Side-chain chemistry of a minibinder against a DUF3037 protein

The site on this target, a DUF3037 domain-containing protein from Bacteroidales, poses a problem of mixed chemistry. Its strands and loops place nonpolar side chains beside charged ones and exposed backbone groups, so a binder has to cover the greasy parts without leaving polar groups cut off from water and unpaired.

Target sequence: MHDRDLYEYAVIRYVPDIEREEFVNVGLVMMCKRRRWMRVDIDVDCKRIGCISSIHSYDEIARQLSTFTSISAGEKHAGPIAVLPVEERFRWLTAVKSCCIQTSRPHPGFSDNLEHTFERLMNRLVR

Starting minibinder, 68 residues: MNLQELRDREVDIAQIFYEAHLDHEDFEEFMREARQYIRSNGGEISIKELEEALREFLKRAAERKAQQ

Co-folded model of the target and the binder:
């Protein structure tokens, strides 16, 4: 048994206009295939959002972010993606999309405590 | 292969280091060296060059681990 876990994470981003190449980090999704583990957390700072755009309401942003949360948790009423194994859900969530919620590319790492690693990354990259 | 293509392989390379029981720091060091080579070599590395560099890095890392 390996004493550390291979994980992947991606930063969740609000991107009001892809041509401007501006964004605000609004969350984190992290996955470990071997443990069938996935975690998402969202932290939207309305002040930062307002600095780069007023195009989208907070309610619209929250609706799009709720899809990430529901699919990450595997909630059955979130649709056919939510019932897939964790790696397939992660690949779908991190695929390039043409909407105002996107992610970074996946970043791999090794961890002996997935929950601690998640909190450290969330604090460093989002909060 | 350019810098973007190397980034696309990053997860696969990390898996190789993980299966070899090497540290995250070893993986990061290799990636740093590969990026540096690409930047100094006209923006590209051939697949053959990358595979050779990976093989040599893994060999050195295994030798260091065996001496601990």
């Amino acid at each position: 048994m390996h004493d550390r876990d291979l994980y992947e994470y991606a930063v969740i981003r609000y991107v009001p206009d892809i041509e401007r190449e501006e964004f605000v980090n609004v969350g984190l999704v992290m996955m470990c295939k071997r443990r069938r583990w996935m975690r998402v957390d969202i932290d939207v700072d309305c002040k930062r959002i307002g600095c780069i755009s007023s195009i989208h309401s907070y309610d619209e942003i929250a609706r799009q972010l709720s899809t990430f949360t529901s699919i990450s948790a595997g909630e059955k009423h979130a649709g056919p993606i939510a019932v897939l194994p964790v790696e397939e859900r992660f690949r779908w969530l991190t695929a390039v999309k043409s909407c105002c919620i996107q992610t970074s590319r996946p970043h791999p790492g090794f961890s002996d405590n997935l929950e601690h690693t998640f909190e450290r990354l969330m604090n460093r990259l989002v909060r | 292969m350019n810098l973007q293509e190397l980034r696309d392989r990053e997860v696969d390379i990390a898996q190789i280091f993980y299966e070899a029981h090497l540290d995250h720091e070893d993986f990061e060091e290799f990636m740093r060296e590969a990026r540096q080579y690409i930047r100094s070599n006209g923006g590209e590395i051939s697949i053959k060059e990358l595979e050779e560099a990976l093989r040599e890095f893994l060999k050195r890392a295994a030798e260091r681990k065996a001496q601990q």

All structures and binding outcomes here are computed, and none is measured in the lab.

In the starting model, the binder's first helix lays R7, E10, V11 and A14 across target R105, P108 and E8. Farther along, binder Q15, Y18 and E19 meet the target's N-terminal stretch and its R34. Binder H21, in the following loop, touches target H2, while H24 and F27 of the binder's second helix rest on target P108, G109 and F110. Each trial makes a substitution in the binder and is compared with the baseline, meaning the best design so far.

Trial 1. How does H21S affect the binder compared with the starting baseline?

Result: It is predicted to underperform by a wide margin. Binder H21 lies against target H2 and hydrogen bonds to it, whereas the serine variant cannot be placed on the target reliably. Serine can form hydrogen bonds too, but it probably lacks the reach and flat surface of the ring.

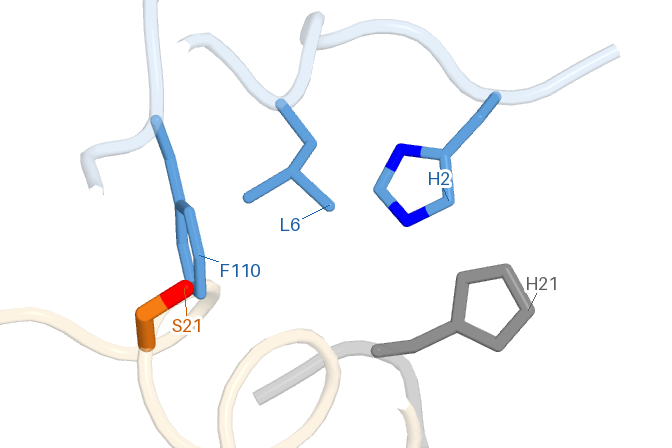
H21S is laid onto the earlier design's pose, with the old side chain in gray, the new one in orange and target H2, L6 and F110 in blue. Only one of the repeated predictions is pictured each time, with dashes for its possible hydrogen bonds; only those that persist from model to model count as bonds in the text.

Trial 2. Could R7W strengthen binding to the target?

Result: No, predicted binding stays about level. On the first helix, binder R7 touches target R105, bringing two positive charges together. Tryptophan keeps the contact and removes the repulsion, but that is apparently too little to matter, and the substitution is not kept.

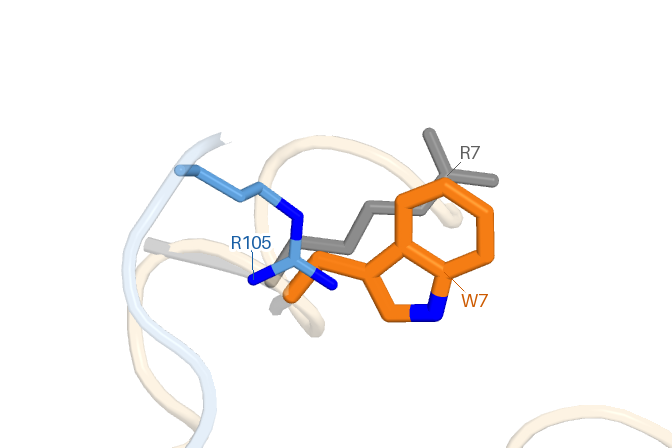
R7W is shown beside target R105.

Trial 3. Is binding preserved, improved or reduced following E10Y?

Result: Greatly reduced, in the prediction. Binder E10, on the first helix, forms a salt bridge with target R105 and leans on target P108. With tyrosine, no dependable binding arrangement emerges. Both the lost charge and the bulky ring may contribute.

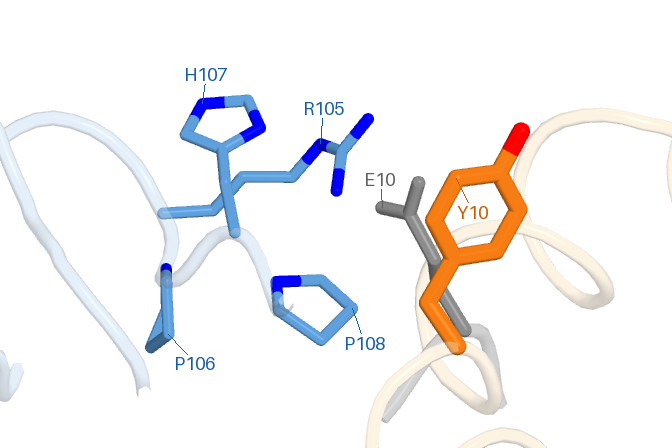
E10Y is shown with target R105, P106, H107 and P108.

Trial 4. Imagine a binder that differs from the baseline only by D23K. How would its affinity compare?

Result: Much lower affinity is expected. Binder D23 sits in the loop and only grazes target R4 and F110, yet the lysine variant has no well-defined position on the target. A positive charge near target R4 could be unfavorable, though such faint contacts do not account for so large a loss.

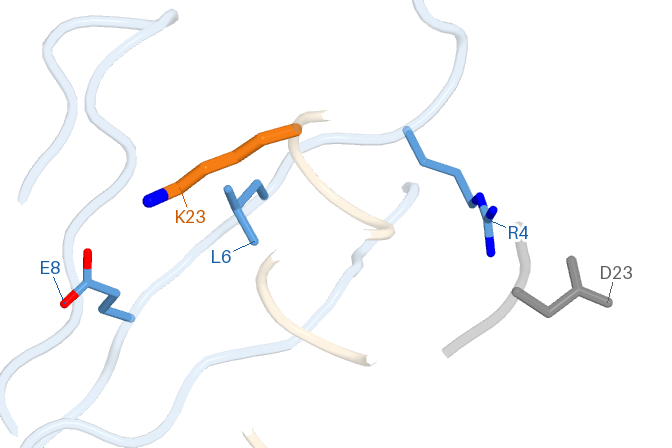
D23K is overlaid on the earlier design's pose, with target R4, L6 and E8.

Trial 5. How does the binder fare against the baseline with D23F?

Result: It is predicted to fall far short. Phenylalanine offers more nonpolar surface where the aspartate brushed target R4 and F110, but the modelled complex becomes uncertain. Since this side chain is neutral, added positive charge cannot be the whole explanation at this position.

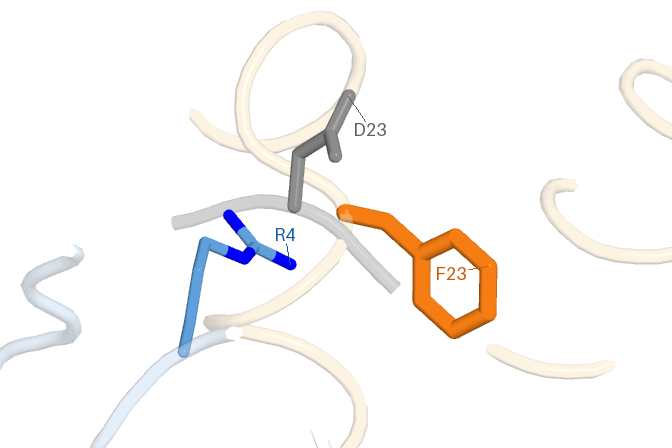
D23F is laid onto the earlier design's pose near target R4.

Trial 6. Could H21A boost binding?

Result: No, computed binding drops sharply. Alanine has neither the ring nor the hydrogen-bonding atoms that binder H21 presents to target H2, and no convincing complex is found. Taken with serine, this suggests that a small side chain is insufficient here, whether polar or not.

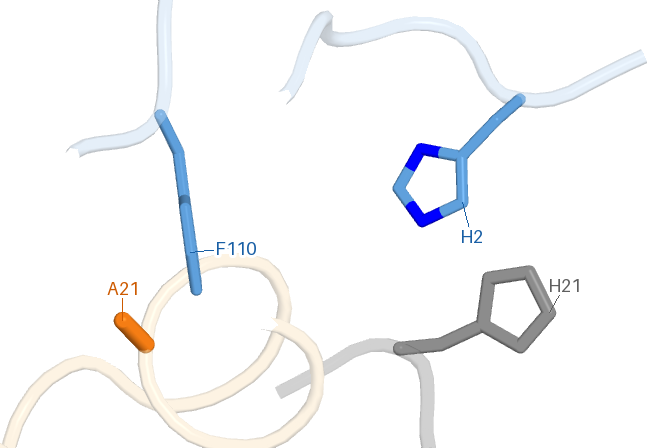
H21A is superimposed on the earlier design's pose, with target H2 and F110.

Trial 7. Does E10I preserve, improve or reduce binding?

Result: It reduces predicted binding. Isoleucine could in principle cover target P108 as the glutamate does, but it cannot pair with target R105, and the binder's placement becomes unreliable. Nonpolar surface seems a poor exchange for that salt bridge.

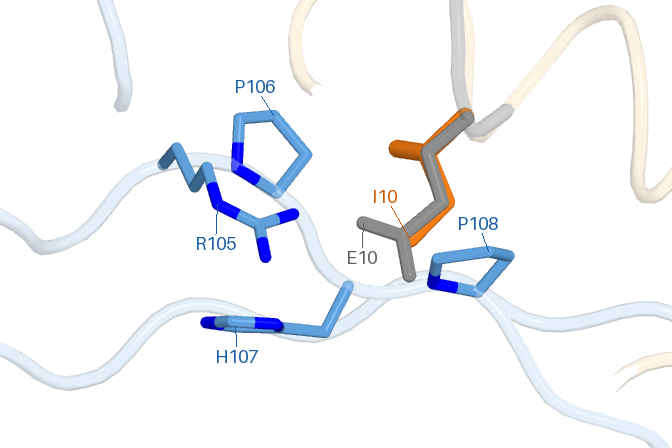
E10I is laid onto the earlier design's pose beside target R105, P106, H107 and P108.

Trial 8. Suppose the only change is D23L. How would affinity compare with the baseline?

Result: Predicted affinity is far lower. The aspartate's light touch on target R4 and F110 again gives way to a complex that cannot be modelled with confidence. Three different replacements all do badly, so aspartate may support the loop's shape or supply a useful negative charge. The contacts leave this unresolved.

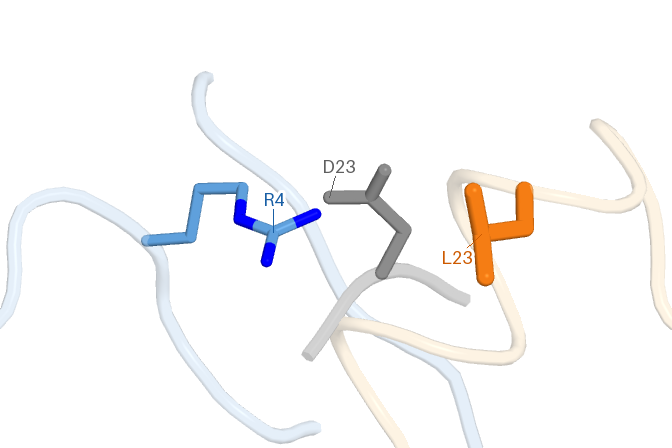
D23L is overlaid on the earlier design's pose near target R4.

Trial 9. What effect does H24D have relative to the baseline?

Result: It is predicted to roughly match it. On the second helix, binder H24 rests against target G109 and F110. Aspartate gives up the first contact, keeps the second and adds a salt bridge to target R4, while binder F27 gains contact with target F110. The gains and the loss may cancel, and the starting design remains the baseline.

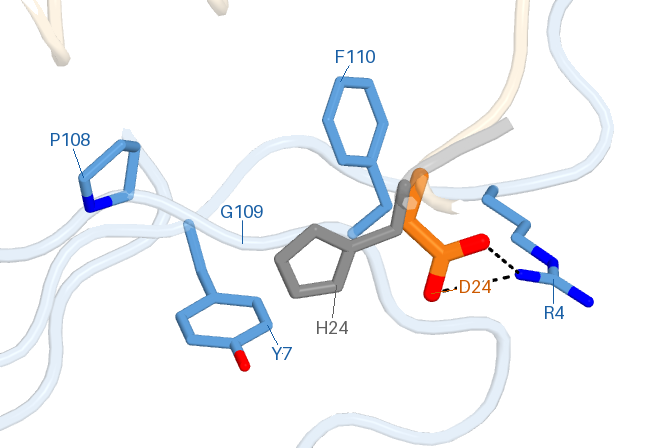
H24D is shown with target R4, Y7, P108, G109 and F110.

Trial 10. Could Q15E tighten the binder's hold on the target?

Result: Yes, modelled binding improves. Binder Q15, on the first helix, lies against target L6. Glutamate has nearly the same shape and retains that contact while adding a salt bridge to target R34. The likely benefit is a charge pair gained at no cost in packing. Q15E is carried forward.

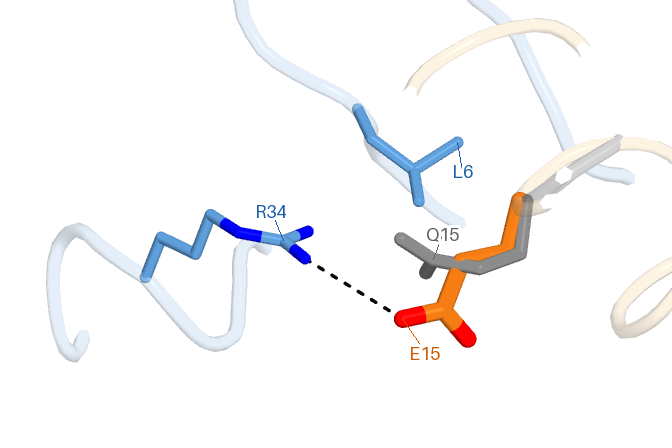
Q15E is shown with target L6 and R34.

Trial 11. Is binding preserved, improved or reduced when R7E is added?

Result: Improved, according to the prediction. Like the arginine it replaces, binder E7 touches target R105, but a close pair of like charges becomes a salt bridge. Neutral tryptophan made little difference on the earlier baseline, which suggests that creating attraction matters more than merely removing repulsion. The baseline now carries Q15E+R7E.

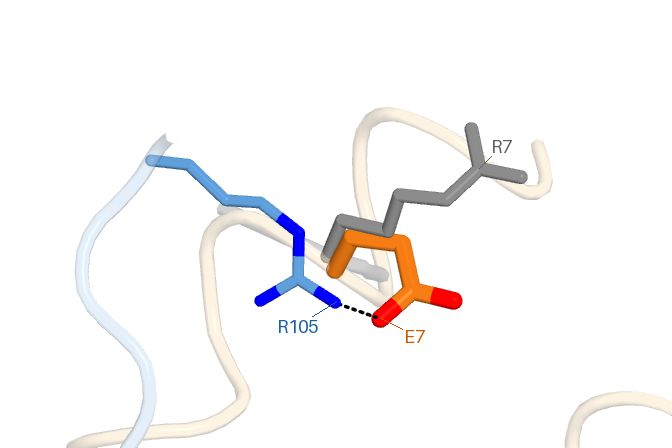
R7E is shown beside target R105.

Trial 12. Imagine this baseline altered only by H24E. How would its affinity compare?

Result: Higher affinity is predicted. In this baseline, binder H24 contacts target G109 and F110 and hydrogen bonds to the latter's backbone. Glutamate does the same, so the contacts alone do not explain the gain. It may accept a stronger hydrogen bond, with a reach that the shorter aspartate lacks, although aspartate was tried on a different baseline. H24E is carried forward.

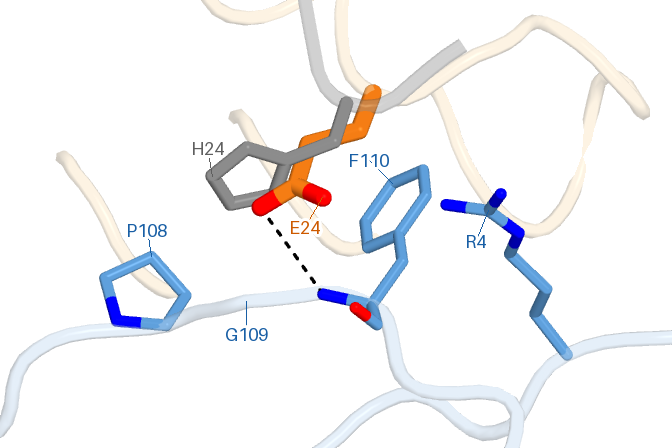
H24E is shown with target R4, P108, G109 and F110.

Trial 13. How does a binder with Y18R compare with the baseline?

Result: It is expected to perform far worse. Binder Y18, on the first helix, nestles among target H2, R4, D5, L6 and F110. It hydrogen bonds to the backbone of target R4, and its own backbone bonds to target H2. The arginine variant finds no reliable placement, plausibly because a flexible, positive side chain is a poor stand-in for the ring and its hydroxyl.

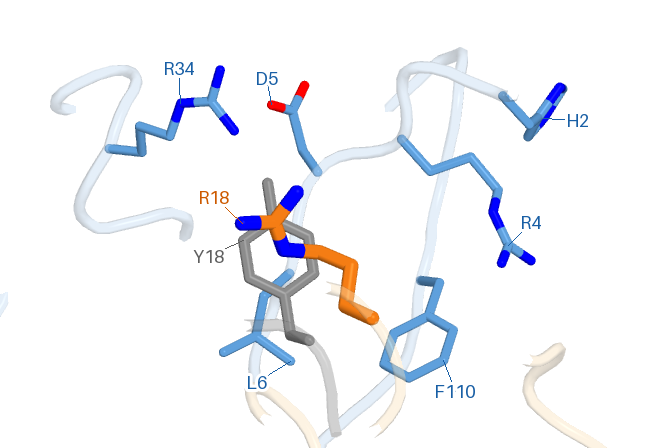
Y18R is shown among target H2, R4, D5, L6, R34 and F110.

Trial 14. Could V11E increase affinity for the target?

Result: No, predicted affinity falls steeply. Binder V11, on the first helix, fits against target E8, P106 and P108, and with glutamate the docking becomes uncertain. The substitution probably forces a partly buried negative charge next to target E8. Whether an acid suits a position depends on its immediate neighbors.

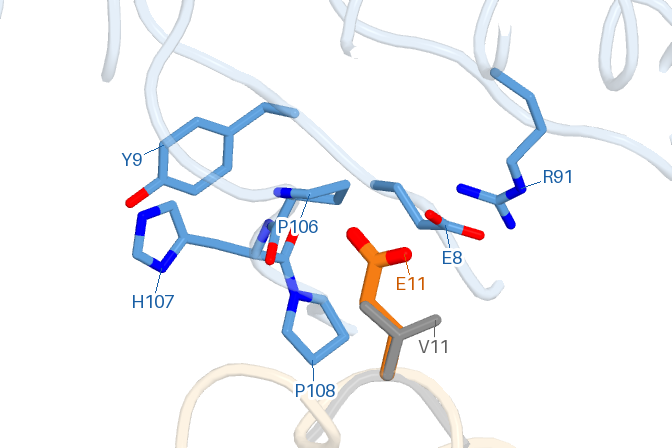
V11E is laid onto the earlier design's pose, with target E8, Y9, R91, P106, H107 and P108.

Trial 15. Does E10R leave binding preserved, improved or reduced?

Result: Reduced, in the model. Arginine keeps contact with target P108 and touches and hydrogen bonds to target H107, but the glutamate's salt bridge to target R105 is gone. Binder E7 also loses its bridge to that arginine. Binder D8 gains one, and binder R35 no longer sits close to that like charge, yet these adjustments apparently do not compensate.

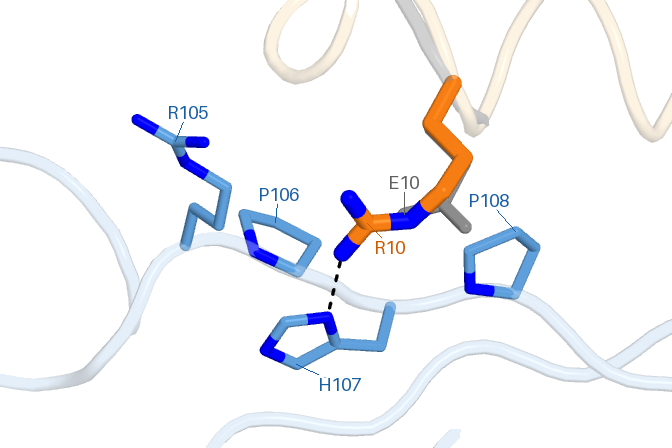
E10R is shown with target R105, P106, H107 and P108.

Trial 16. Picture the baseline with Y18T as its only change. How would affinity compare?

Result: Computed affinity is much lower. Threonine retains a hydroxyl but is probably too short to reach the backbone of target R4 or fill the tyrosine's space by target L6 and F110. No trustworthy complex is obtained. As with arginine, the missing phenol ring is the likely cause.

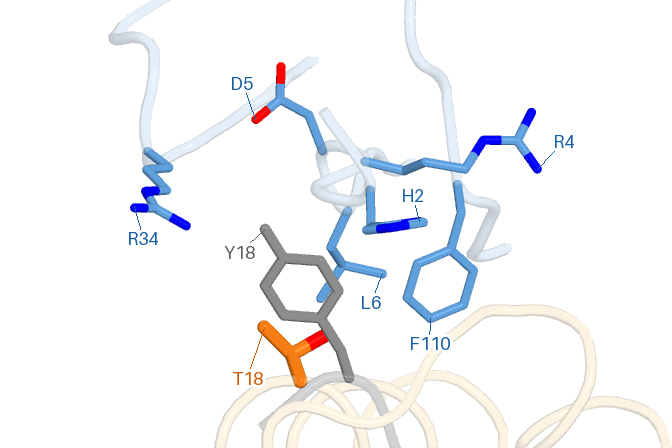
Y18T is shown among target H2, R4, D5, L6, R34 and F110.

Trial 17. How does E10D affect the binder relative to the baseline?

Result: It is predicted to underperform. Aspartate keeps both the salt bridge to target R105 and the contact with target P108, and binder R35 is no longer close to target R105. Nothing in these contacts explains the loss, though glutamate's extra methylene may allow better geometry.

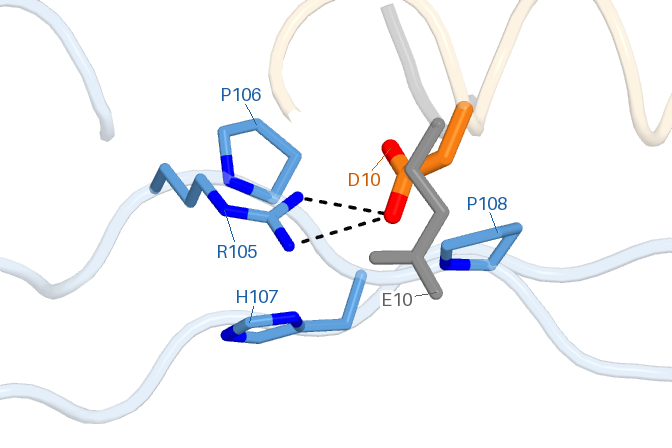
E10D is shown with target R105, P106, H107 and P108.

Trial 18. Could E19W enhance binding?

Result: No, it is predicted to weaken binding greatly. Binder E19, late in the first helix, pairs with target R34 in the starting design but only skims target H2 in this baseline. Tryptophan makes no consistent target contact, and the binder shifts. Binder V11 loses target P106, binder Y18 loses target F110, and binder E24 loses its hydrogen bond to the backbone of target F110. The damage appears to be indirect.

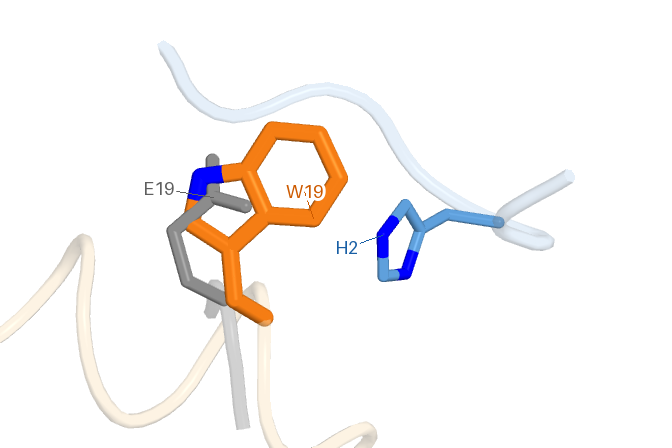
E19W is shown with target H2.

The best design of the series carries R7E+Q15E+H24E. It ranks far above the start in predicted binding, and its interface is modelled with confidence.

Final sequence: MNLQELEDREVDIAEIFYEAHLDEEDFEEFMREARQYIRSNGGEISIKELEEALREFLKRAAERKAQQ

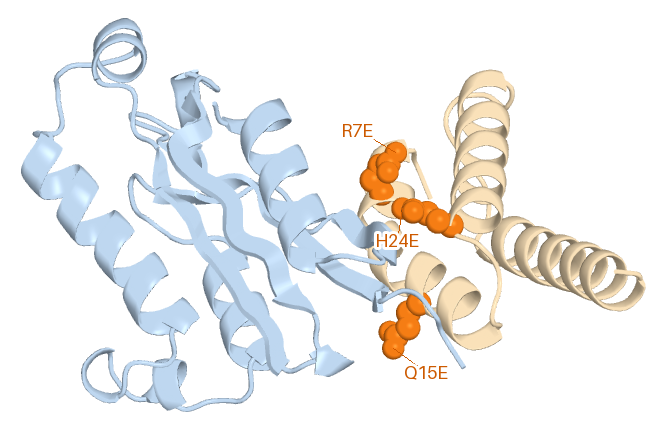
The whole final complex is shown with the target in pale blue, the binder in pale orange and the side chains of R7E+Q15E+H24E as orange spheres.

For this target, the predictions favor a closely packed center with well-placed glutamates around it. Binder V11, A14 and F27 cover target P108 with nonpolar side chains, although the last two were never varied. Binder Y18 supplies a ring and hydrogen bonds to the target's N-terminal stretch, and H21 in the binder's loop sets its ring against target H2.

Glutamate is favored at binder positions 7 and 10, both paired with target R105, and at position 10 even aspartate falls short. It is also favored at binder position 24, against the backbone of target F110, and at position 15, against target L6, though the salt bridge from there to target R34 is absent from the final model.

The predictions argue against an acid at binder position 11, loss of the ring at 18 or 21, nonpolar or positive replacements for binder E10 or D23, and tryptophan at 19. Binder D23 and E19 are best retained on this evidence, since a residue that hardly meets the target can still be costly to change.